# Reading nanobody mutations against toxin YoeB

The target, toxin YoeB from Clostridia: MKLEYENPSVEKHFNDFNLMNRKIGKDLTRTTKKRHDQLKAAVNFSIYLSTGLGKPHPLYGNLKGCYWISITGNVRLVVEPDAENLDPASLKKCDSVIIKGVMDYHGQKHEWLIP

The starting nanobody: QVQLVESGGGSVQAGGSLRLSCAASGNTSIIKTMGWFRQAPGKEREGVAALSTGSGKTYYADSVKGRFTVSLDNAKNTVYLQMNSLKPEDTALYYCAAGRTLSRARRLGLGEFDYWGQGTQVTVSA

Structure prediction before any mutation:
Amino acid sequence: MKLEYENPSVEKHFNDFNLMNRKIGKDLTRTTKKRHDQLKAAVNFSIYLSTGLGKPHPLYGNLKGCYWISITGNVRLVVEPDAENLDPASLKKCDSVIIKGVMDYHGQKHEWLIP
Amino acid sequence: QVQLVESGGGSVQAGGSLRLSCAASGNTSIIKTMGWFRQAPGKEREGVAALSTGSGKTYYADSVKGRFTVSLDNAKNTVYLQMNSLKPEDTALYYCAAGRTLSRARRLGLGEFDYWGQGTQVTVSA
Repeated sequence: MKLEYENPSVEKHFNDFNLMNRKIGKDLTRTTKKRHDQLKAAVNFSIYLSTGLGKPHPLYGNLKGCYWISITGNVRLVVEPDAENLDPASLKKCDSVIIKGVMDYHGQKHEWLIP
Repeated sequence: QVQLVESGGGSVQAGGSLRLSCAASGNTSIIKTMGWFRQAPGKEREGVAALSTGSGKTYYADSVKGRFTVSLDNAKNTVYLQMNSLKPEDTALYYCAAGRTLSRARRLGLGEFDYWGQGTQVTVSA
């Protein structure tokens, strides 16, 4: 799929994994890059979901329309499929995804590691 | 900063066509979306069309689908709105807008746009 980034800060880190390494460390960067490459390789979002990679899970509230994808532990890649809605037919046509960032869920707190 | 300058507005009879242009200048590398809004007298400003500067994916209000086309010339940092089959209800002040944030769910929302032009008048007579 074509990968877009929510803002310039997110894009900067995903275009420079040395910069990402300095911000979140080697281990998180390695798995984040793997998830990024897996998203890039999938022809549509429905196919990505069918892989089960990173146990994709829809989000609610202020992140409605987004999915989280596991990196390690409490760290998630947050993405928004660029589709009309989240119905199966729309996700089969979805050939692009918006990377919103990398988030750490700890207890009931959310922290954006990227941006 | 980013500056937006609209042009191409005017008067046309119903069924006619107009092409609006919006040139972006300044720090344009931070722009993730560009689009068009309009405001008729006594009405709220509404989203007309927008696109992602990255993917080129376009979004339209239902009232303009099939009649209007938004496009981008990346080399000129210029977004266009081709308006065909114009109706009197299309009469409005048309605004160019640009945003630093990309969201599918809010693509035509006013809150997604950080920079605005001064507007260009489109008048469609019966």

The target site comprises helix residues P8 and E11, strand residues E4, Y5, E80, P81, S96 and I98, and loop residues E6, N7, K64, G65, D82, A83, E84 and D95. Numbering runs sequentially along each chain, without an antibody scheme.

All structures and binding effects described here are computed rather than measured. Each variant is built on, and compared with, the best design so far, called the parent sequence.

## I30D

Q: What does I30D in the binder's CDR1 do?

A: It is predicted to improve binding. The starting nanobody has no reliable placement, whereas this variant docks with D30 against target P8. Aspartate may suit a partly exposed position better than hydrophobic isoleucine. I30D is carried forward.

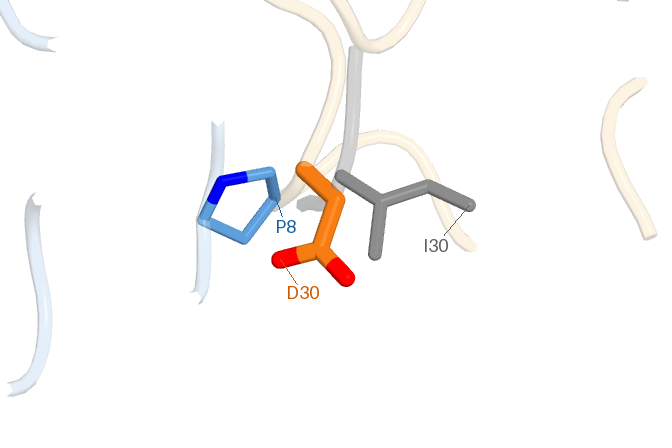
I30D near target P8, with the old side chain gray, the new one orange and target residues blue. Throughout, dashed lines are the polar contacts of just the one model drawn; the description keeps to bonds found in a majority of the models.

## T101R

Q: How does T101R in CDR3 fare?

A: The predicted effect is strongly negative. Binder T101 rests against target E6, and with arginine the model cannot place the nanobody convincingly. Despite its complementary charge, arginine may be too long here. T101 stays.

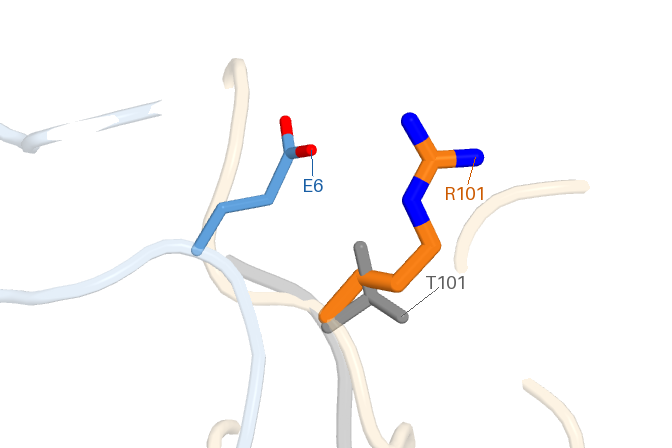
T101R beside target E6.

## G54R

Q: What follows from G54R in CDR2?

A: This mutation is expected to enhance affinity. Glycine only grazes target E4, while arginine reaches a salt bridge with target E11. Binder K32 also gains a hydrogen bond to the backbone of target Y5, and binder K57 a salt bridge with target D82. Better charge pairing plausibly explains the gain, and G54R is kept.

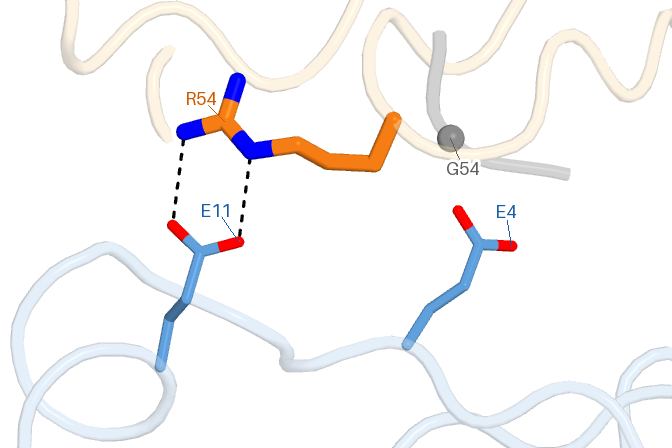
G54R with target E4 and E11.

## R54K, L102G and R104H

Q: What if R54K in CDR2 accompanies L102G and R104H in CDR3?

A: The variant is far less likely to bind, by the model, and is dropped. In the parent sequence, R54 pairs with target E11, L102 lies against target E4 and I98, and R104 engages target E80, D82 and A83. No dependable complex remains. Glycine removes leucine's packing and may loosen its backbone hydrogen bond with target E6, but no single mutation can be blamed.

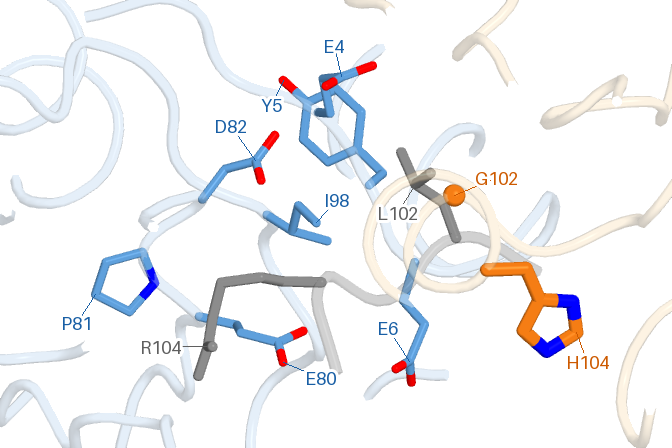
R104H and L102G laid onto the earlier design's pose, with target E4, E6, E80, D82 and I98.

## D30L

Q: How does D30L in CDR1 compare?

A: It is predicted to be very damaging. Binder D30 sits against target P8, and leucine leaves the docking uncertain, as the original isoleucine does. This suggests that a large hydrophobic side chain suits the position poorly. D30 remains.

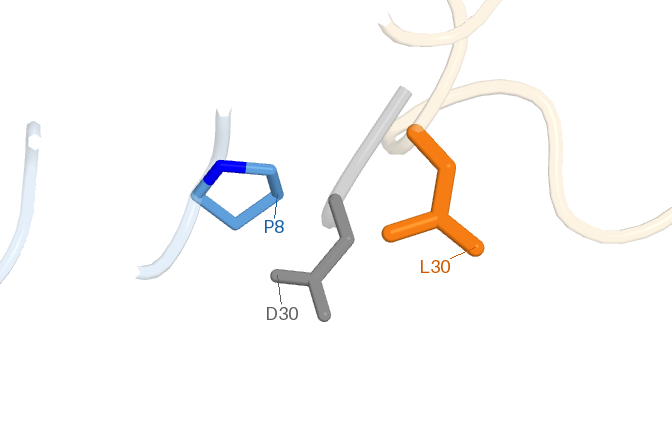
D30L next to target P8.

## K32M

Q: What happens with K32M in CDR1?

A: The predicted effect is positive. Lysine forms a salt bridge with target E11 and a hydrogen bond to the Y5 backbone. Methionine gives up both and settles against target N7, P8 and E11. Its flexible, nonpolar chain may fit this patch without the cost of partly burying a charge. An unfavorable approach of binder R106 to target K100 also disappears. K32M joins the parent sequence.

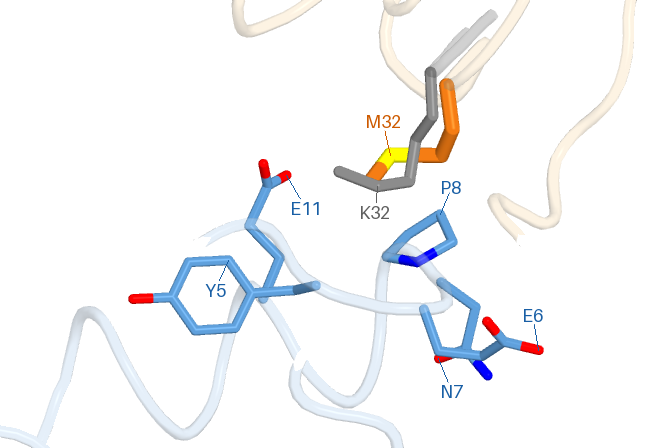
K32M among target Y5, E6, N7, P8 and E11.

## K57R, R100P and A105M

Q: What comes of K57R in CDR2 with R100P and A105M in CDR3?

A: Together they are predicted to impair binding. Binder R57 keeps the bridge to target D82 and adds one to D95, while P100 and M105 only brush the target. Binder R104 gains a bridge to target E6 but also nears the positive target K100. That repulsion might offset the gains, though the cause is unresolved. The set is discarded.

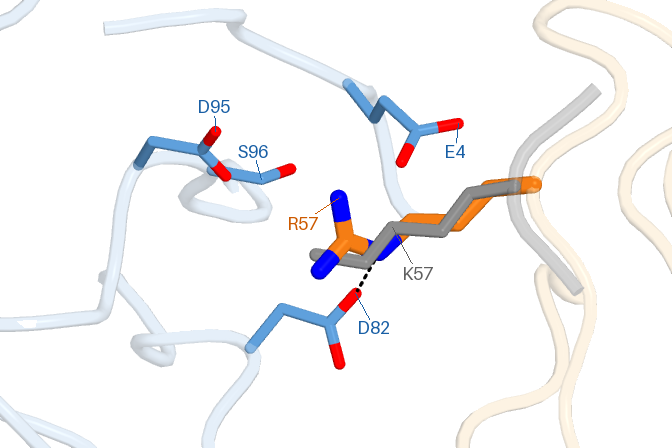
K57R with target E4, D82, D95 and S96.

## M32Y, Y59K and R100P

Q: How do M32Y, Y59K and R100P, one in each CDR, work out?

A: They are expected to reduce affinity sharply, and are not kept. In the parent sequence, M32 covers target N7, P8 and E11, Y59 hydrogen-bonds to target D82, and R100 makes only glancing contact. The variant finds no settled orientation. Crowding at 32 or loss of the tyrosine at 59 could each contribute.

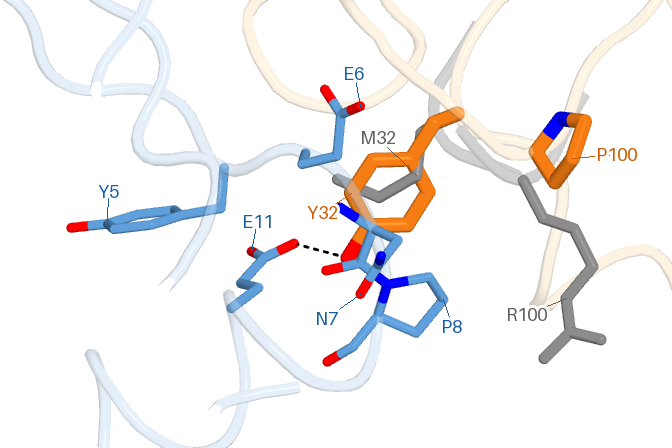
M32Y and R100P near target Y5, E6, N7, P8 and E11.

## K57R

Q: What does K57R do alone?

A: It is predicted to be tolerated, with essentially no change. Arginine retains lysine's salt bridge with target D82, adds one with D95 and leans on S96, while binder S103 meets target I98. These extra contacts do not explain the flat result. The parent sequence keeps K57.

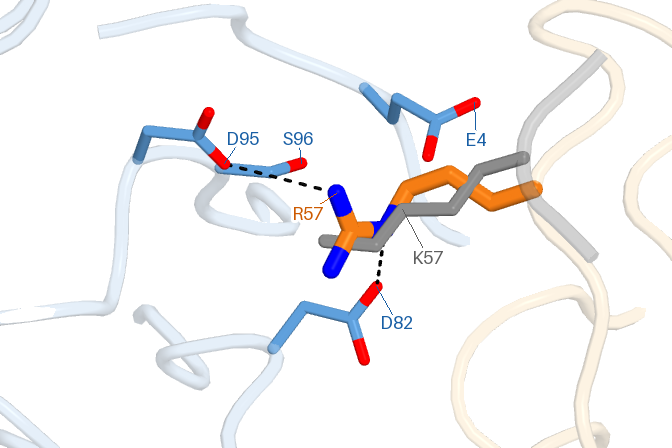
K57R facing target E4, D82, D95 and S96.

## D30S, M32V and R104D

Q: What about D30S and M32V in CDR1 with R104D in CDR3?

A: The combination is predicted to impair binding severely. Binder D30 and M32 normally meet the target around P8, and R104 lies on target E80, but the variant cannot be docked reliably. Aspartate at 104 may repel E80, and the shorter CDR1 side chains may pack poorly. None is adopted.

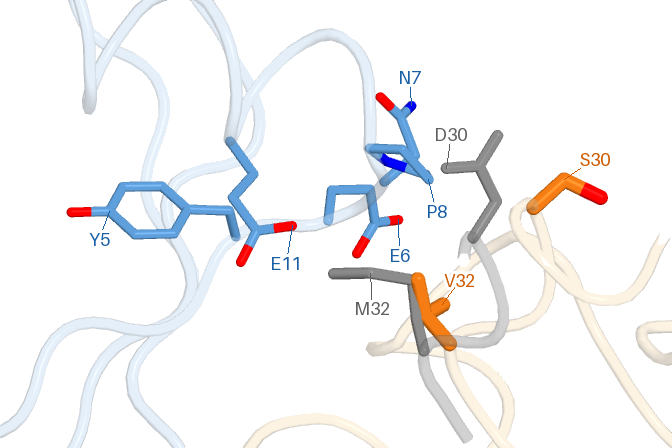
M32V and D30S with target Y5, E6, N7, P8 and E11.

## R54Y, T101E and L102M

Q: Where does R54Y in CDR2 lead when joined by T101E and L102M in CDR3?

A: By the model, binding becomes much less likely, with no credible placement. Tyrosine cannot reproduce R54's salt bridge with target E11, glutamate puts negative charge where T101 meets target E6, and methionine reshapes the side chain facing target I98. Any of these could matter. The parent sequence stands.

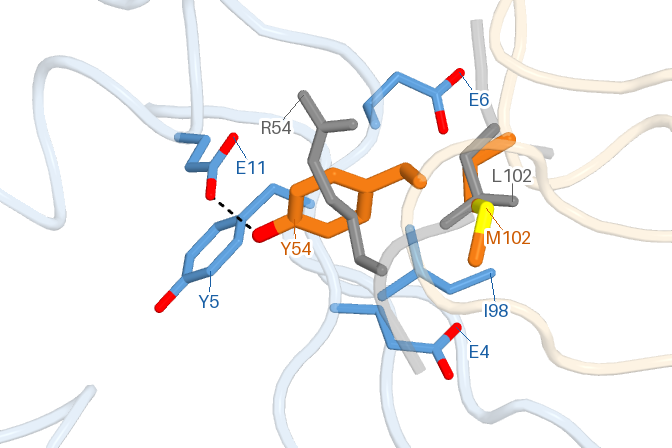
L102M and R54Y with target E4, Y5, E6, E11 and I98.

## R54K

Q: How does R54K fare by itself?

A: It is expected to reduce affinity. Lysine, like arginine, lies against target E11 and forms a salt bridge with it, so the contacts do not account for the loss. Arginine's broader charged group may offer better geometry. R54 is retained.

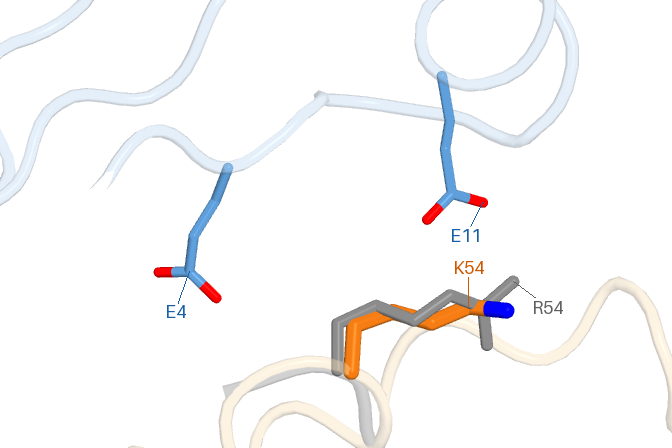
R54K beside target E4 and E11.

## K57R, A105M and E112N

Q: What results from K57R in CDR2 with A105M and E112N in CDR3?

A: This set is predicted to be highly advantageous, and all three mutations are carried forward. Binder R57 again adds target D95 and S96 to its D82 contact. M105 skims target E80, where alanine has no lasting contact, and binder R106 now meets target D82.

Position 112 has no stable target contact before or after, although removing its negative charge could help near an acidic surface. Since K57R alone is neutral and the corresponding set with R100P loses ground, E112N may matter, but it is never tested alone.

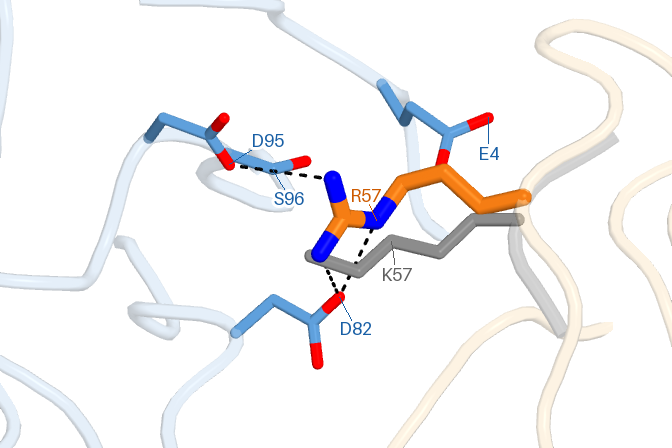
K57R alongside target E4, D82, D95 and S96.

## Y59F

Q: What is the effect of Y59F in CDR2?

A: It is predicted to be highly damaging. Phenylalanine lacks the hydroxyl that hydrogen-bonds to target D82, and its ring hardly reaches that residue. Binder M32 also loses contact with target E11, and binder S103 its hydrogen bond to target E80. The hydroxyl appears to anchor the wider interface, and Y59 stays.

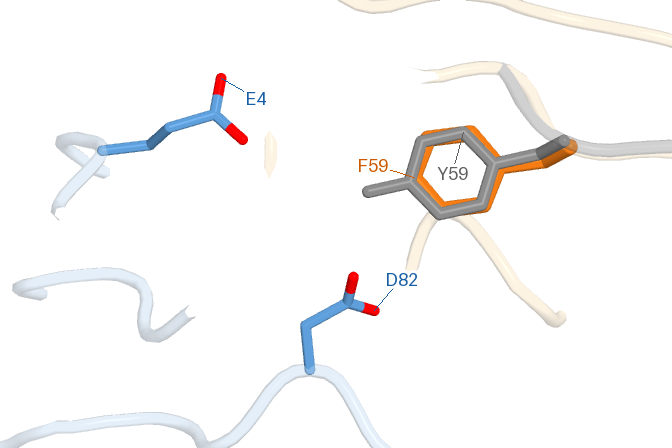
Y59F near target E4 and D82.

## R100P

Q: What does R100P in CDR3 do on its own?

A: The predicted effect is about neutral. Arginine only skirts target E6, N7 and P8, so there is probably little to lose. Proline rests on P8, while binder S103 loses its hydrogen bond to target E80. The parent sequence is unchanged.

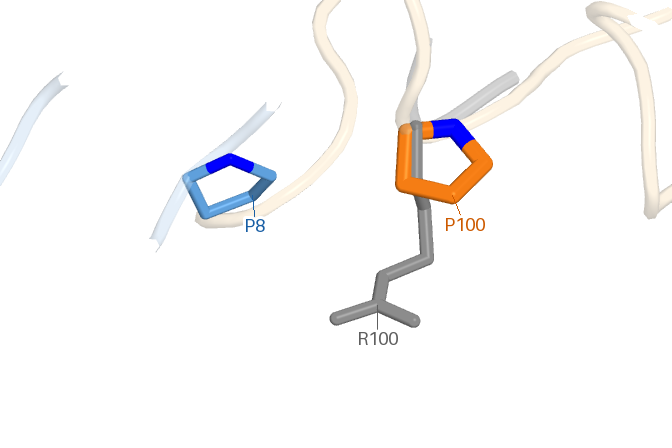
R100P beside target P8.

## R100P, R107I and G109S

Q: How does R100P fare with R107I and G109S, all in CDR3?

A: The trio is predicted to improve binding and is kept. Position 100 remains at the fringe, and neither 107 nor 109 holds a target contact before or after. Binder R104 gains packing on target E80 and D82 and a salt bridge with D82. Meanwhile, binder S103 loses hydrogen bonds to target E6 and E80, and binder M32 leaves target E11. The loop may shift in R104's favor, but credit belongs to the set.

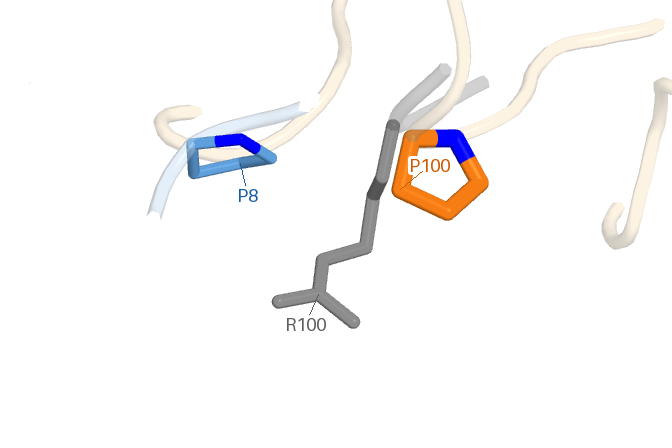
R100P shown with target P8.

## R57N, Y59F and L102I

Q: What do R57N and Y59F in CDR2 do together with L102I in CDR3?

A: They are expected to reduce affinity greatly, and are set aside. Binder N57 trades salt bridges with target D82 and D95 for hydrogen bonds to target E4 and S96. F59 loses the hydrogen bond to D82. I102 keeps the backbone bond with target E6 and contact with I98, but no longer packs against E4 or E6. Y59F, harmful alone, could explain much of the decline.

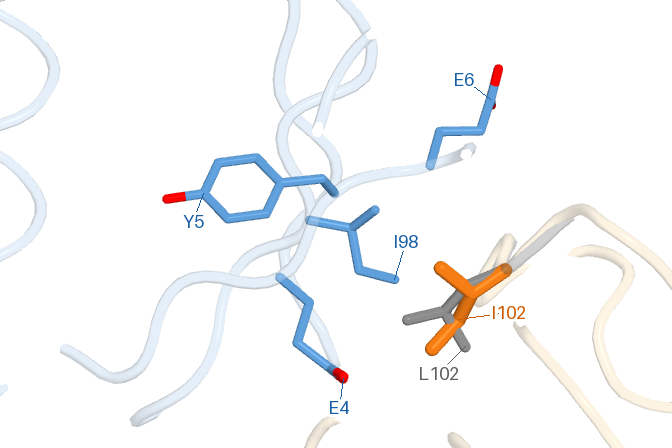
L102I with target E4, Y5, E6 and I98.

## D30V, L102R and S103N

Q: What happens when D30V in CDR1 meets L102R and S103N in CDR3?

A: The predicted effect is large and negative. Binder R102 forms salt bridges with target E4 and D82 while keeping the E6 backbone bond and I98 contact. V30 has less contact with target P8 than aspartate does, and position 103 remains marginal. Burying charge beside I98, or losing D30, may outweigh the new bridges. The variant is not adopted.

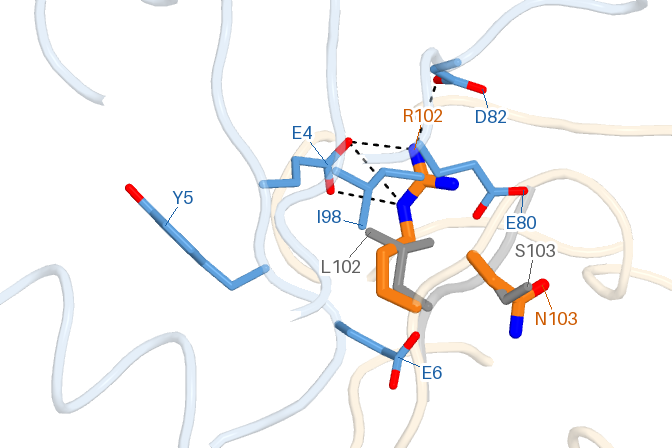
L102R and S103N among target E4, E6, E80, D82 and I98.

## The resulting design

The best design carries I30D, K32M, G54R, K57R, R100P, A105M, R107I, G109S and E112N. It has a confidently modelled interface and is predicted to bind far better than the start.

Its sequence: QVQLVESGGGSVQAGGSLRLSCAASGNTSDIMTMGWFRQAPGKEREGVAALSTRSGRTYYADSVKGRFTVSLDNAKNTVYLQMNSLKPEDTALYYCAAGPTLSRMRILSLGNFDYWGQGTQVTVSA

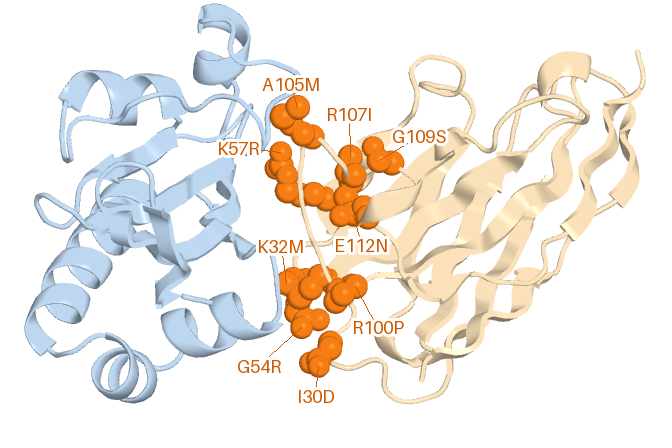
The whole final complex, with the target pale blue, the binder pale orange and side chains that differ from the start as orange spheres.

## What this target wants from a binder

The predictions favor well-placed positive charges and hydrogen-bond donors against this acidic site. In CDR2, binder R54 pairs with target E11 and outperforms lysine, S52 and S55 hydrogen-bond to target E4, and Y59 offers its hydroxyl to target D82. Either lysine or arginine at binder position 57 can bridge to D82.

In CDR1, they favor aspartate at 30 and flexible, nonpolar methionine at 32, both against target P8. In CDR3, the favored design keeps compact T101 on target E6, L102 on target I98 with its backbone bonded to E6, and R104 beside target E80 and D82. Binder M105 rests on target G65 and bonds through its backbone to target E80. Preferences at 102, 104 and 105 are less certain, because those positions change only in combinations.

The predictions argue against leucine at binder position 30, arginine at 101 and removal of the hydroxyl at 59, and more tentatively against acidic residues at 101 or 104. They also caution against choosing by salt bridges alone: a variant can add them without benefit, or give one up and improve.